Researcher: A lysine on a target strand stands out at this site, forming a salt bridge with the binder's first helix. The target is a Nudix hydrolase domain-containing protein from Erysipelotrichales, and the design is a 67-residue minibinder.

Target: MHHTCYDSKKERIKMGKVNFHITVKAIVIHEGKILIMKRVRPSSDGLGWWELPGGGLEYGETPHEALIRELKEETGLDIKILKPVYTFTAIRENYQTVGIGFLTIPTNDHVILSDEHTDYRFVSQDELKDSLDVHIYKDIEKALDEYNQLIEYHKLKK

Starting binder: MIELSDEEIEKDVAELLVETEKNLEKGEYAIAFVYVEVIKEILEQNGYELKDEDLKERLKKAEEELS

Modelled complex:
Amino acid sequence: MHHTCYDSKKERIKMGKVNFHITVKAIVIHEGKILIMKRVRPSSDGLGWWELPGGGLEYGETPHEALIRELKEETGLDIKILKPVYTFTAIRENYQTVGIGFLTIPTNDHVILSDEHTDYRFVSQDELKDSLDVHIYKDIEKALDEYNQLIEYHKLKK
Amino acid sequence: MIELSDEEIEKDVAELLVETEKNLEKGEYAIAFVYVEVIKEILEQNGYELKDEDLKERLKKAEEELS
């Protein structure tokens, strides 16, 4: 099977034949709050400054491996991936993006930003509604509903 | 530790299989492959074998088409 593995860097241009990239994103829930990060510059899609942590799949990685790597690189966090919560496909002139968002919890709480972001926040659901683009908020709302269901399930199993 | 119920795992796999099958129909094999990888990671992480026979057959068919 031939496919073009693409990250956001030079190698995508060199592959040339089938242009796509996979983006993995983490909804990191810590003490009932969600991690959002402020980019150094606005998204190339013009959707704003704040985003979920994550990034592109690299050749030879599985989606879980890529997400764990991206979270460590961007935030210094180690995460446990609980489940997927959303997907999307965006088609551009020269490439296609597939996005997969995962519900996660951190196993440590010391955030150390890389140079790609200038700020981070752990925000409540109410703060999210006012802080993020509506499309990102809908995906996070679904993840929070699923997280709350998981927590409630474990309470009932006591 | 938070664990997924059997029902939740089966639901997540079913939803990803729908996306897998849509992409196979469009000839988007690299994308379909990635969704199948996520399905496998879910199953492996939870130590879970699918119980729904329709899902088992659909996953097997998708894997064969991608091989």

Modeller: That lysine is K83. All structures and binding effects here are computed, not measured. Each mutant is compared with the reference, the best design so far.

Researcher: In the binder's first helix, E8 has no steady contact; in its second, Y35 rests on the target's T87 and I100. Say whether E8D+Y35L hurts or helps predicted binding.

Modeller: It hurts badly, and no reliable pose emerges. With simultaneous swaps, neither can be singled out.

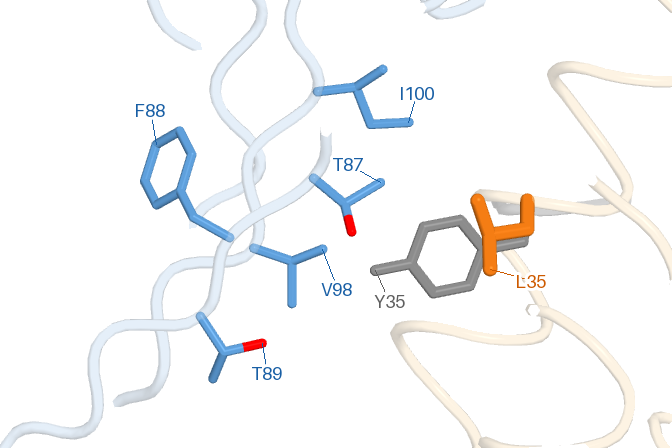
Y35L near target T87, F88, T89, V98 and I100, with the old side chain gray, the new orange and target residues blue. Throughout, dashed lines are the polar contacts of just the one model drawn; the text goes by what most predictions agree on, which may be fewer bonds.

Researcher: E3, in the binder's opening loop, hydrogen-bonds through its backbone to target H154. Is E3N likely to harm binding?

Modeller: Yes, likely severely. The binder cannot be placed confidently. Asparagine could make the same backbone bond, so that contact doesn't explain the loss.

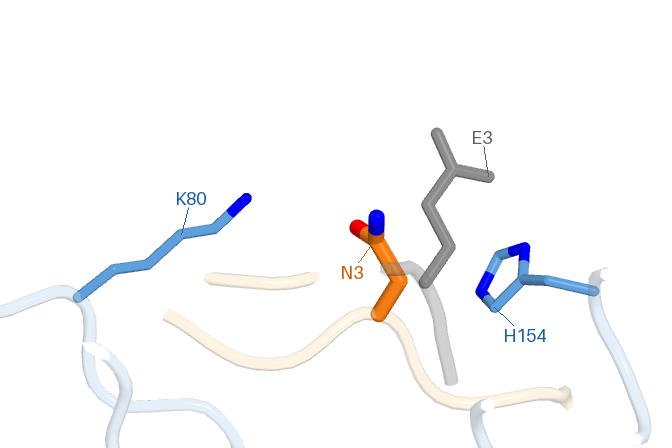
E3N laid onto the earlier pose, near target K80 and H154.

Researcher: Can you tell me whether E8M, at that unengaged first-helix position, damages the interface?

Modeller: No, binding likely benefits. M8 lies against L150 and Y153 on a target helix, where a flexible nonpolar chain probably fits better than a carboxylate. This becomes the reference.

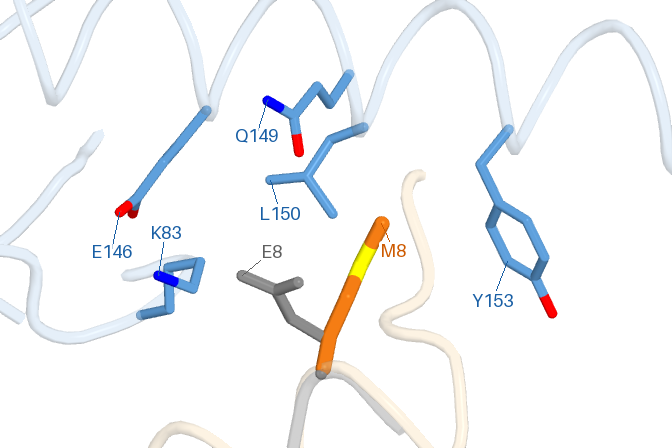
E8M near target K83, E146, Q149, L150 and Y153.

Researcher: First-helix E15 touches the target's M1 and hydrogen-bonds to its backbone. How does E15L alter recognition?

Modeller: Predicted recognition is essentially unchanged. Leucine still touches that methionine without the hydrogen bond, suggesting the bond adds little. The reference stays.

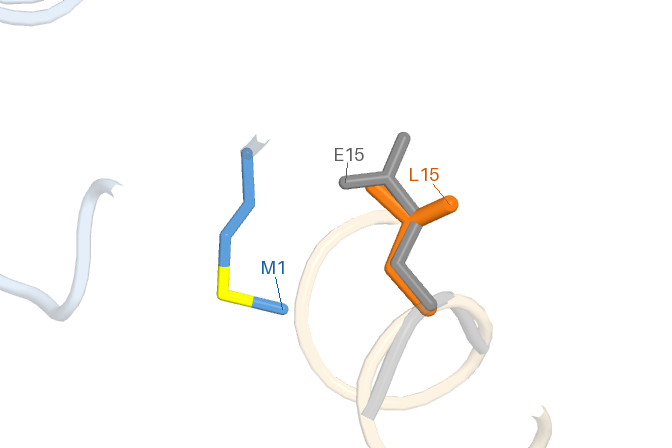
E15L beside target M1.

Researcher: L4, in the opening loop, nestles against target K83 and L150. Does L4Q hurt or help?

Modeller: It is predicted to hurt greatly. The binder sits differently, and Q4 finds no lasting partner. A polar amide probably cannot replace leucine against these greasy side-chain surfaces.

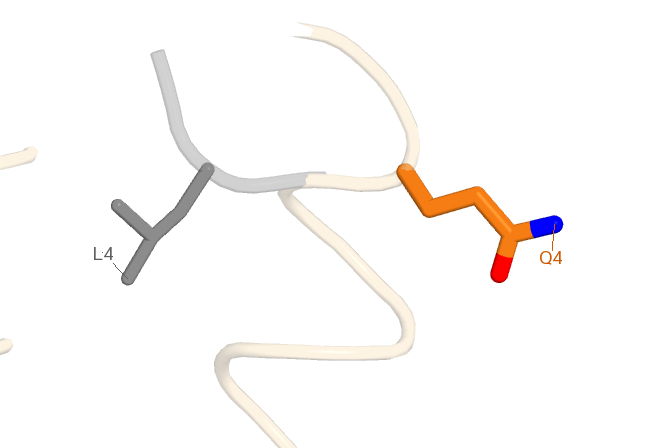
L4Q with the old binder laid onto the new pose, and no target residue close enough to draw.

Researcher: Second-helix E41 hydrogen-bonds to target T62 and the backbone of H64, and leans on H64. Is E41T likely to be harmful?

Modeller: No, likely neutral. Threonine keeps the H64 contact, while the hydrogen bonds go and binder E37 leaves target P63. Those interactions seem dispensable. The reference stays.

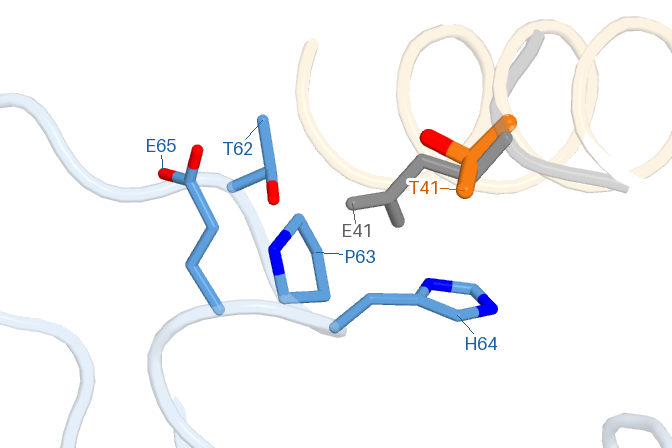
E41T near target T62, P63, H64 and E65.

Researcher: The binder's own M1 makes a backbone hydrogen bond to target H154. Would M1L damage the interface?

Modeller: Yes, binding likely suffers heavily, with no trustworthy pose. The backbone contact offers no explanation for such a conservative swap costing so much.

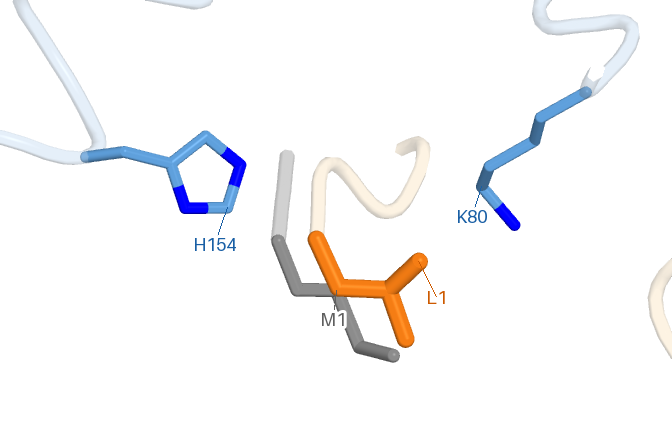
Binder M1L near target K80 and H154.

Researcher: First-helix D12 makes the salt bridge with target K83. How does D12L alter recognition?

Modeller: Predicted recognition worsens sharply. Leucine touches target K83 and P84, and binder E15 loses the target's M1. Nonpolar contact apparently cannot make up for the charge pairing.

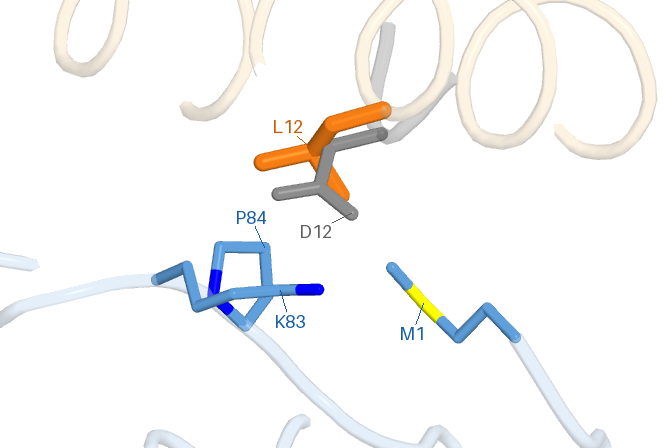
D12L near target M1, K83 and P84.

Researcher: Y35 rests on target T87 and I100. Say whether Y35L alone hurts or helps.

Modeller: It hurts predicted binding badly. Leucine only grazes those residues, probably lacking the ring's reach. Elsewhere, binder A30 and E41 gain contact with target F20 and T62, while binder L16 and E28 lose target M1 and F20. This swap could account for the earlier double mutant's result, leaving E8D's effect unknown.

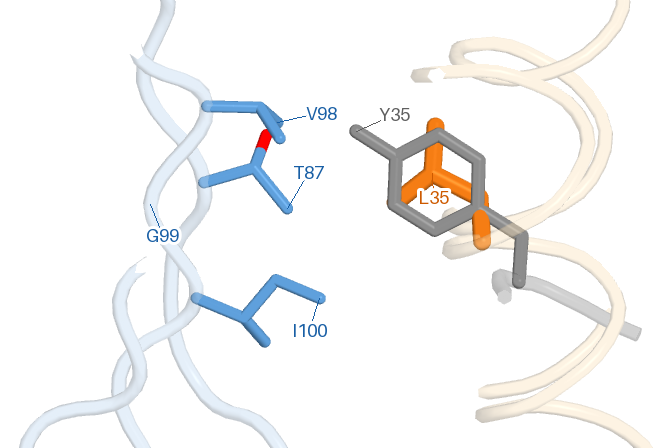
Y35L near target T87, V98, G99 and I100.

Researcher: Second-helix Q45 hydrogen-bonds to the backbone of target I81. Is Q45R likely to be harmful?

Modeller: Yes, likely very harmful. The pose changes and R45 holds no steady contact. Arginine may be too long for that bond, and its charge may sit poorly near target K80 and K83.

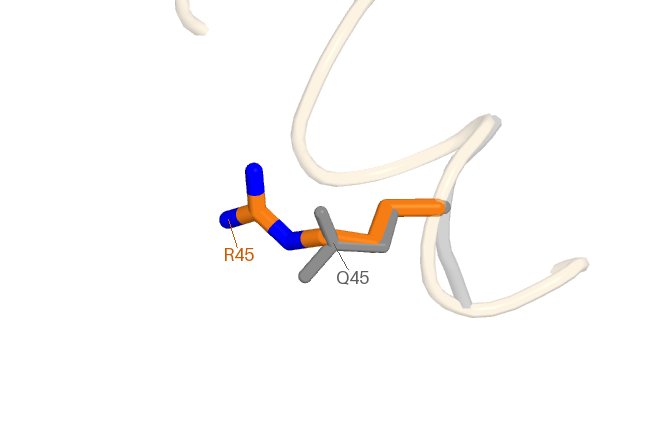
Q45R with the old binder laid onto the new pose, and no target residue close enough to draw.

Researcher: In the first helix, E15 bonds to the target's M1, and E19 only brushes target H3 and T87. Does E15Y+E19V damage the interface?

Modeller: No, binding likely benefits. Y15 lies on target Y86 and T87, hydrogen-bonding to T87's side chain and backbone; V19 just skims T87. Binder L16 moves from target M1 to P84, D12 presses against K83, and Y35 bonds to the backbone of target G99. Tyrosine's ring and hydroxyl plausibly suit this strand, but neither swap is isolated. Both enter the reference.

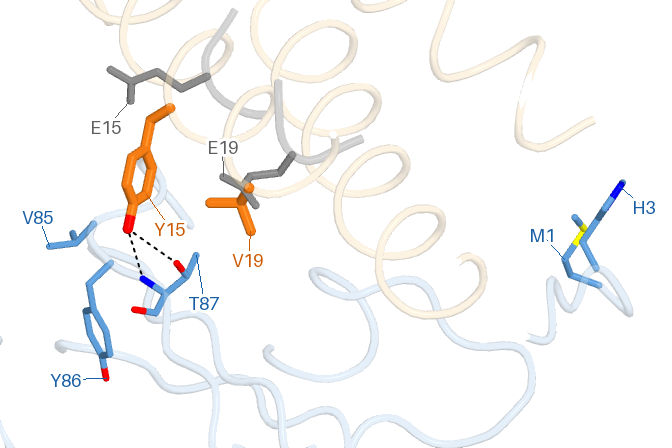
E15Y+E19V near target M1, H3, V85, Y86 and T87.

Researcher: Second-helix Y29 touches target C5. How does Y29I alter recognition?

Modeller: Predicted recognition hardly changes. Isoleucine has no stable partner, so the C5 contact seems peripheral. The reference stays.

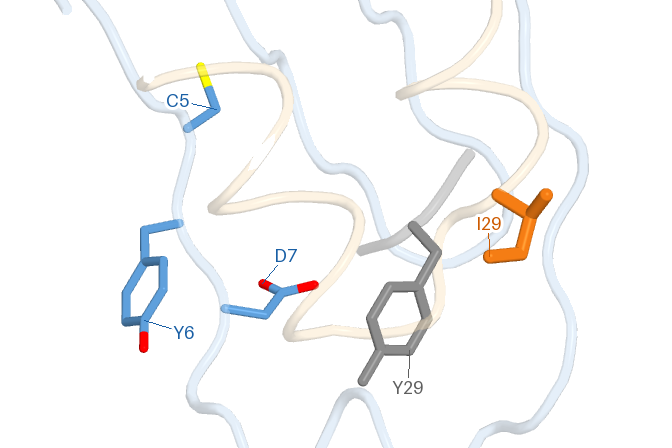
Y29I near target C5, Y6 and D7.

Researcher: E41 now both touches and hydrogen-bonds to target T62 and H64. Does E41D hurt or help?

Modeller: Neither, by prediction. The shorter acid keeps the same interactions, consistent with a position that tolerates smaller polar residues. The reference keeps glutamate.

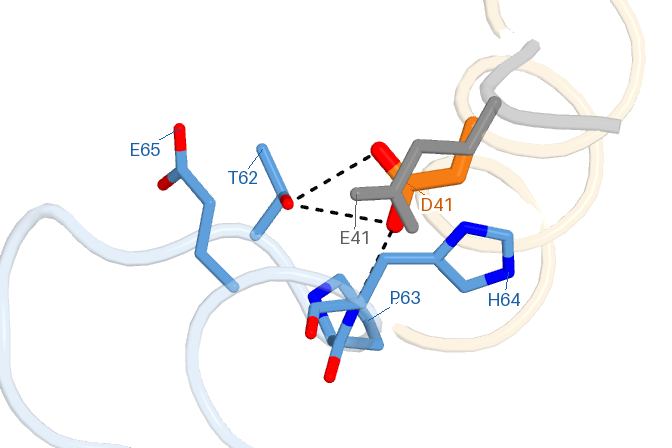
E41D near target T62, P63, H64 and E65.

Researcher: Is E41F, at that same spot against target T62 and H64, likely to be harmful?

Modeller: Yes, likely harmful. The ring meets target H64 and I81 without hydrogen bonds. Binder D12 loses its packing against K83 and P84 and nears the like-charged target E146, while Y15 trades target Y86 for M1 and H2. Since threonine also drops the bonds, bulk shifting the binder is the likelier cause.

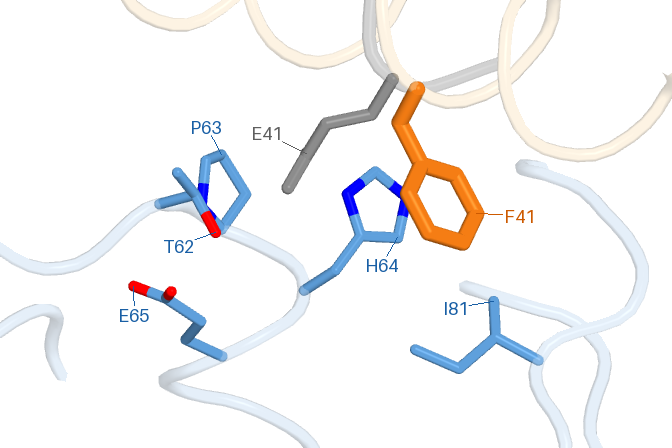
E41F near target T62, P63, H64, E65 and I81.

Researcher: Y35 now covers target T87, V98 and I100 and bonds to G99's backbone. Would Y35K damage the interface?

Modeller: Yes, binding likely suffers greatly, and no dependable pose appears. Like leucine, lysine lacks the ring and hydroxyl this patch seems to need, and it brings charge to a largely nonpolar surface.

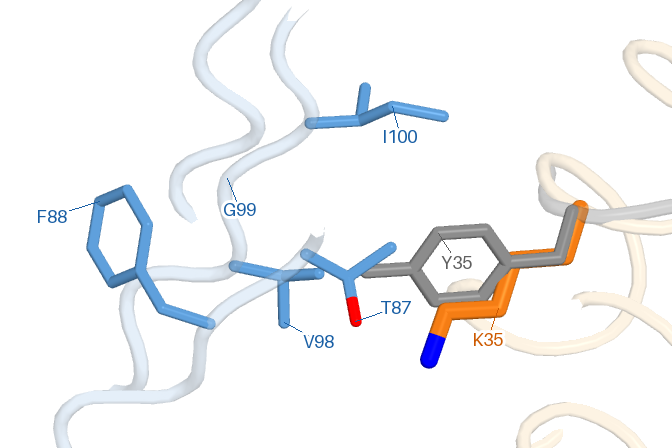
Y35K laid onto the earlier pose, near target T87, F88, V98, G99 and I100.

Researcher: Second-helix I42 sits on target P84. How does I42H alter recognition?

Modeller: Predicted recognition improves. Histidine keeps P84 and also reaches K83, perhaps because a flat, polar ring suits this partly charged surface. This becomes the reference.

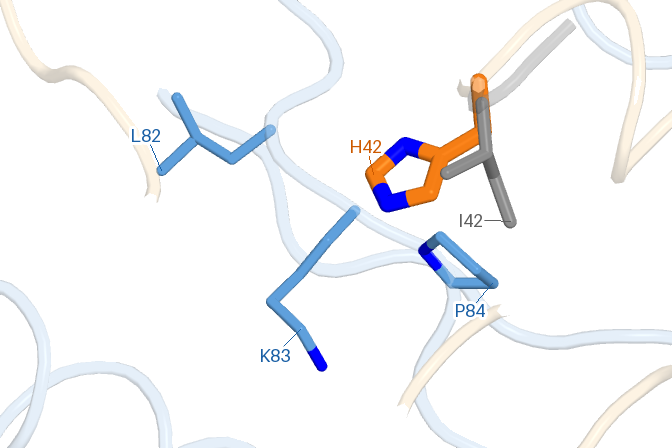
I42H near target L82, K83 and P84.

Researcher: E28, in a binder loop, has no steady target contact. Say whether E28M hurts or helps.

Modeller: Neither, in the prediction. Methionine finds no partner either, so added hydrophobicity probably has nothing to work with. The reference stays.

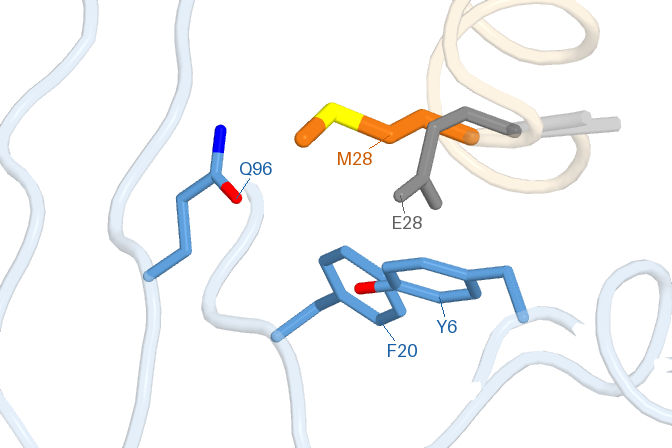
E28M near target Y6, F20 and Q96.

Researcher: Which design is best overall?

Modeller: The one carrying E8M+E15Y+E19V+I42H. Its predicted binding is far better than the start's, and its interface is modelled confidently.

Final binder: MIELSDEMIEKDVAYLLVVTEKNLEKGEYAIAFVYVEVIKEHLEQNGYELKDEDLKERLKKAEEELS

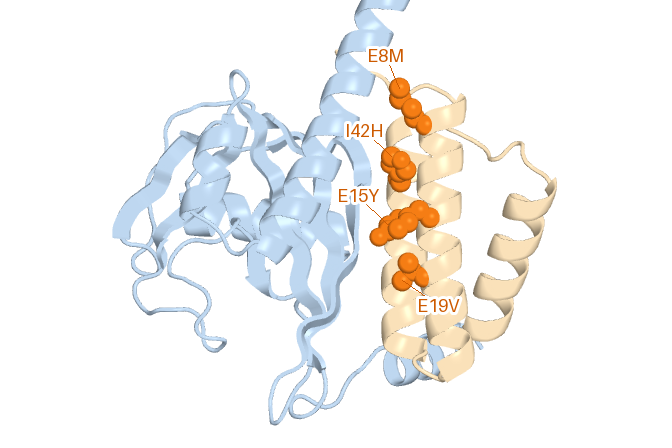
The final complex, with the target pale blue, the binder pale orange and side chains that differ from the start as orange spheres.

Researcher: What does this target want from a binder?

Modeller: Around target K83 and P84, the predictions favor an acid at binder position 12 and histidine at 42, with glutamine at 45 reaching I81's backbone. Against the target helix bearing L150 and Y153, they favor nonpolar L4 and M8. On the strands around T87, they favor tyrosine at 35, and Y15 together with V19. Binder I31, V34 and V38 add nonpolar contacts, though no swap probes them.

They also favor keeping binder M1 and E3, the latter pairing with target K157 in the final model. Positions 28 and 29 look tolerant, and 41 accepts glutamate, aspartate or threonine. The swaps to avoid, by these predictions, are a polar residue at 4, losing the acid at 12, leucine or lysine at 35, a bulky ring at 41 and arginine at 45.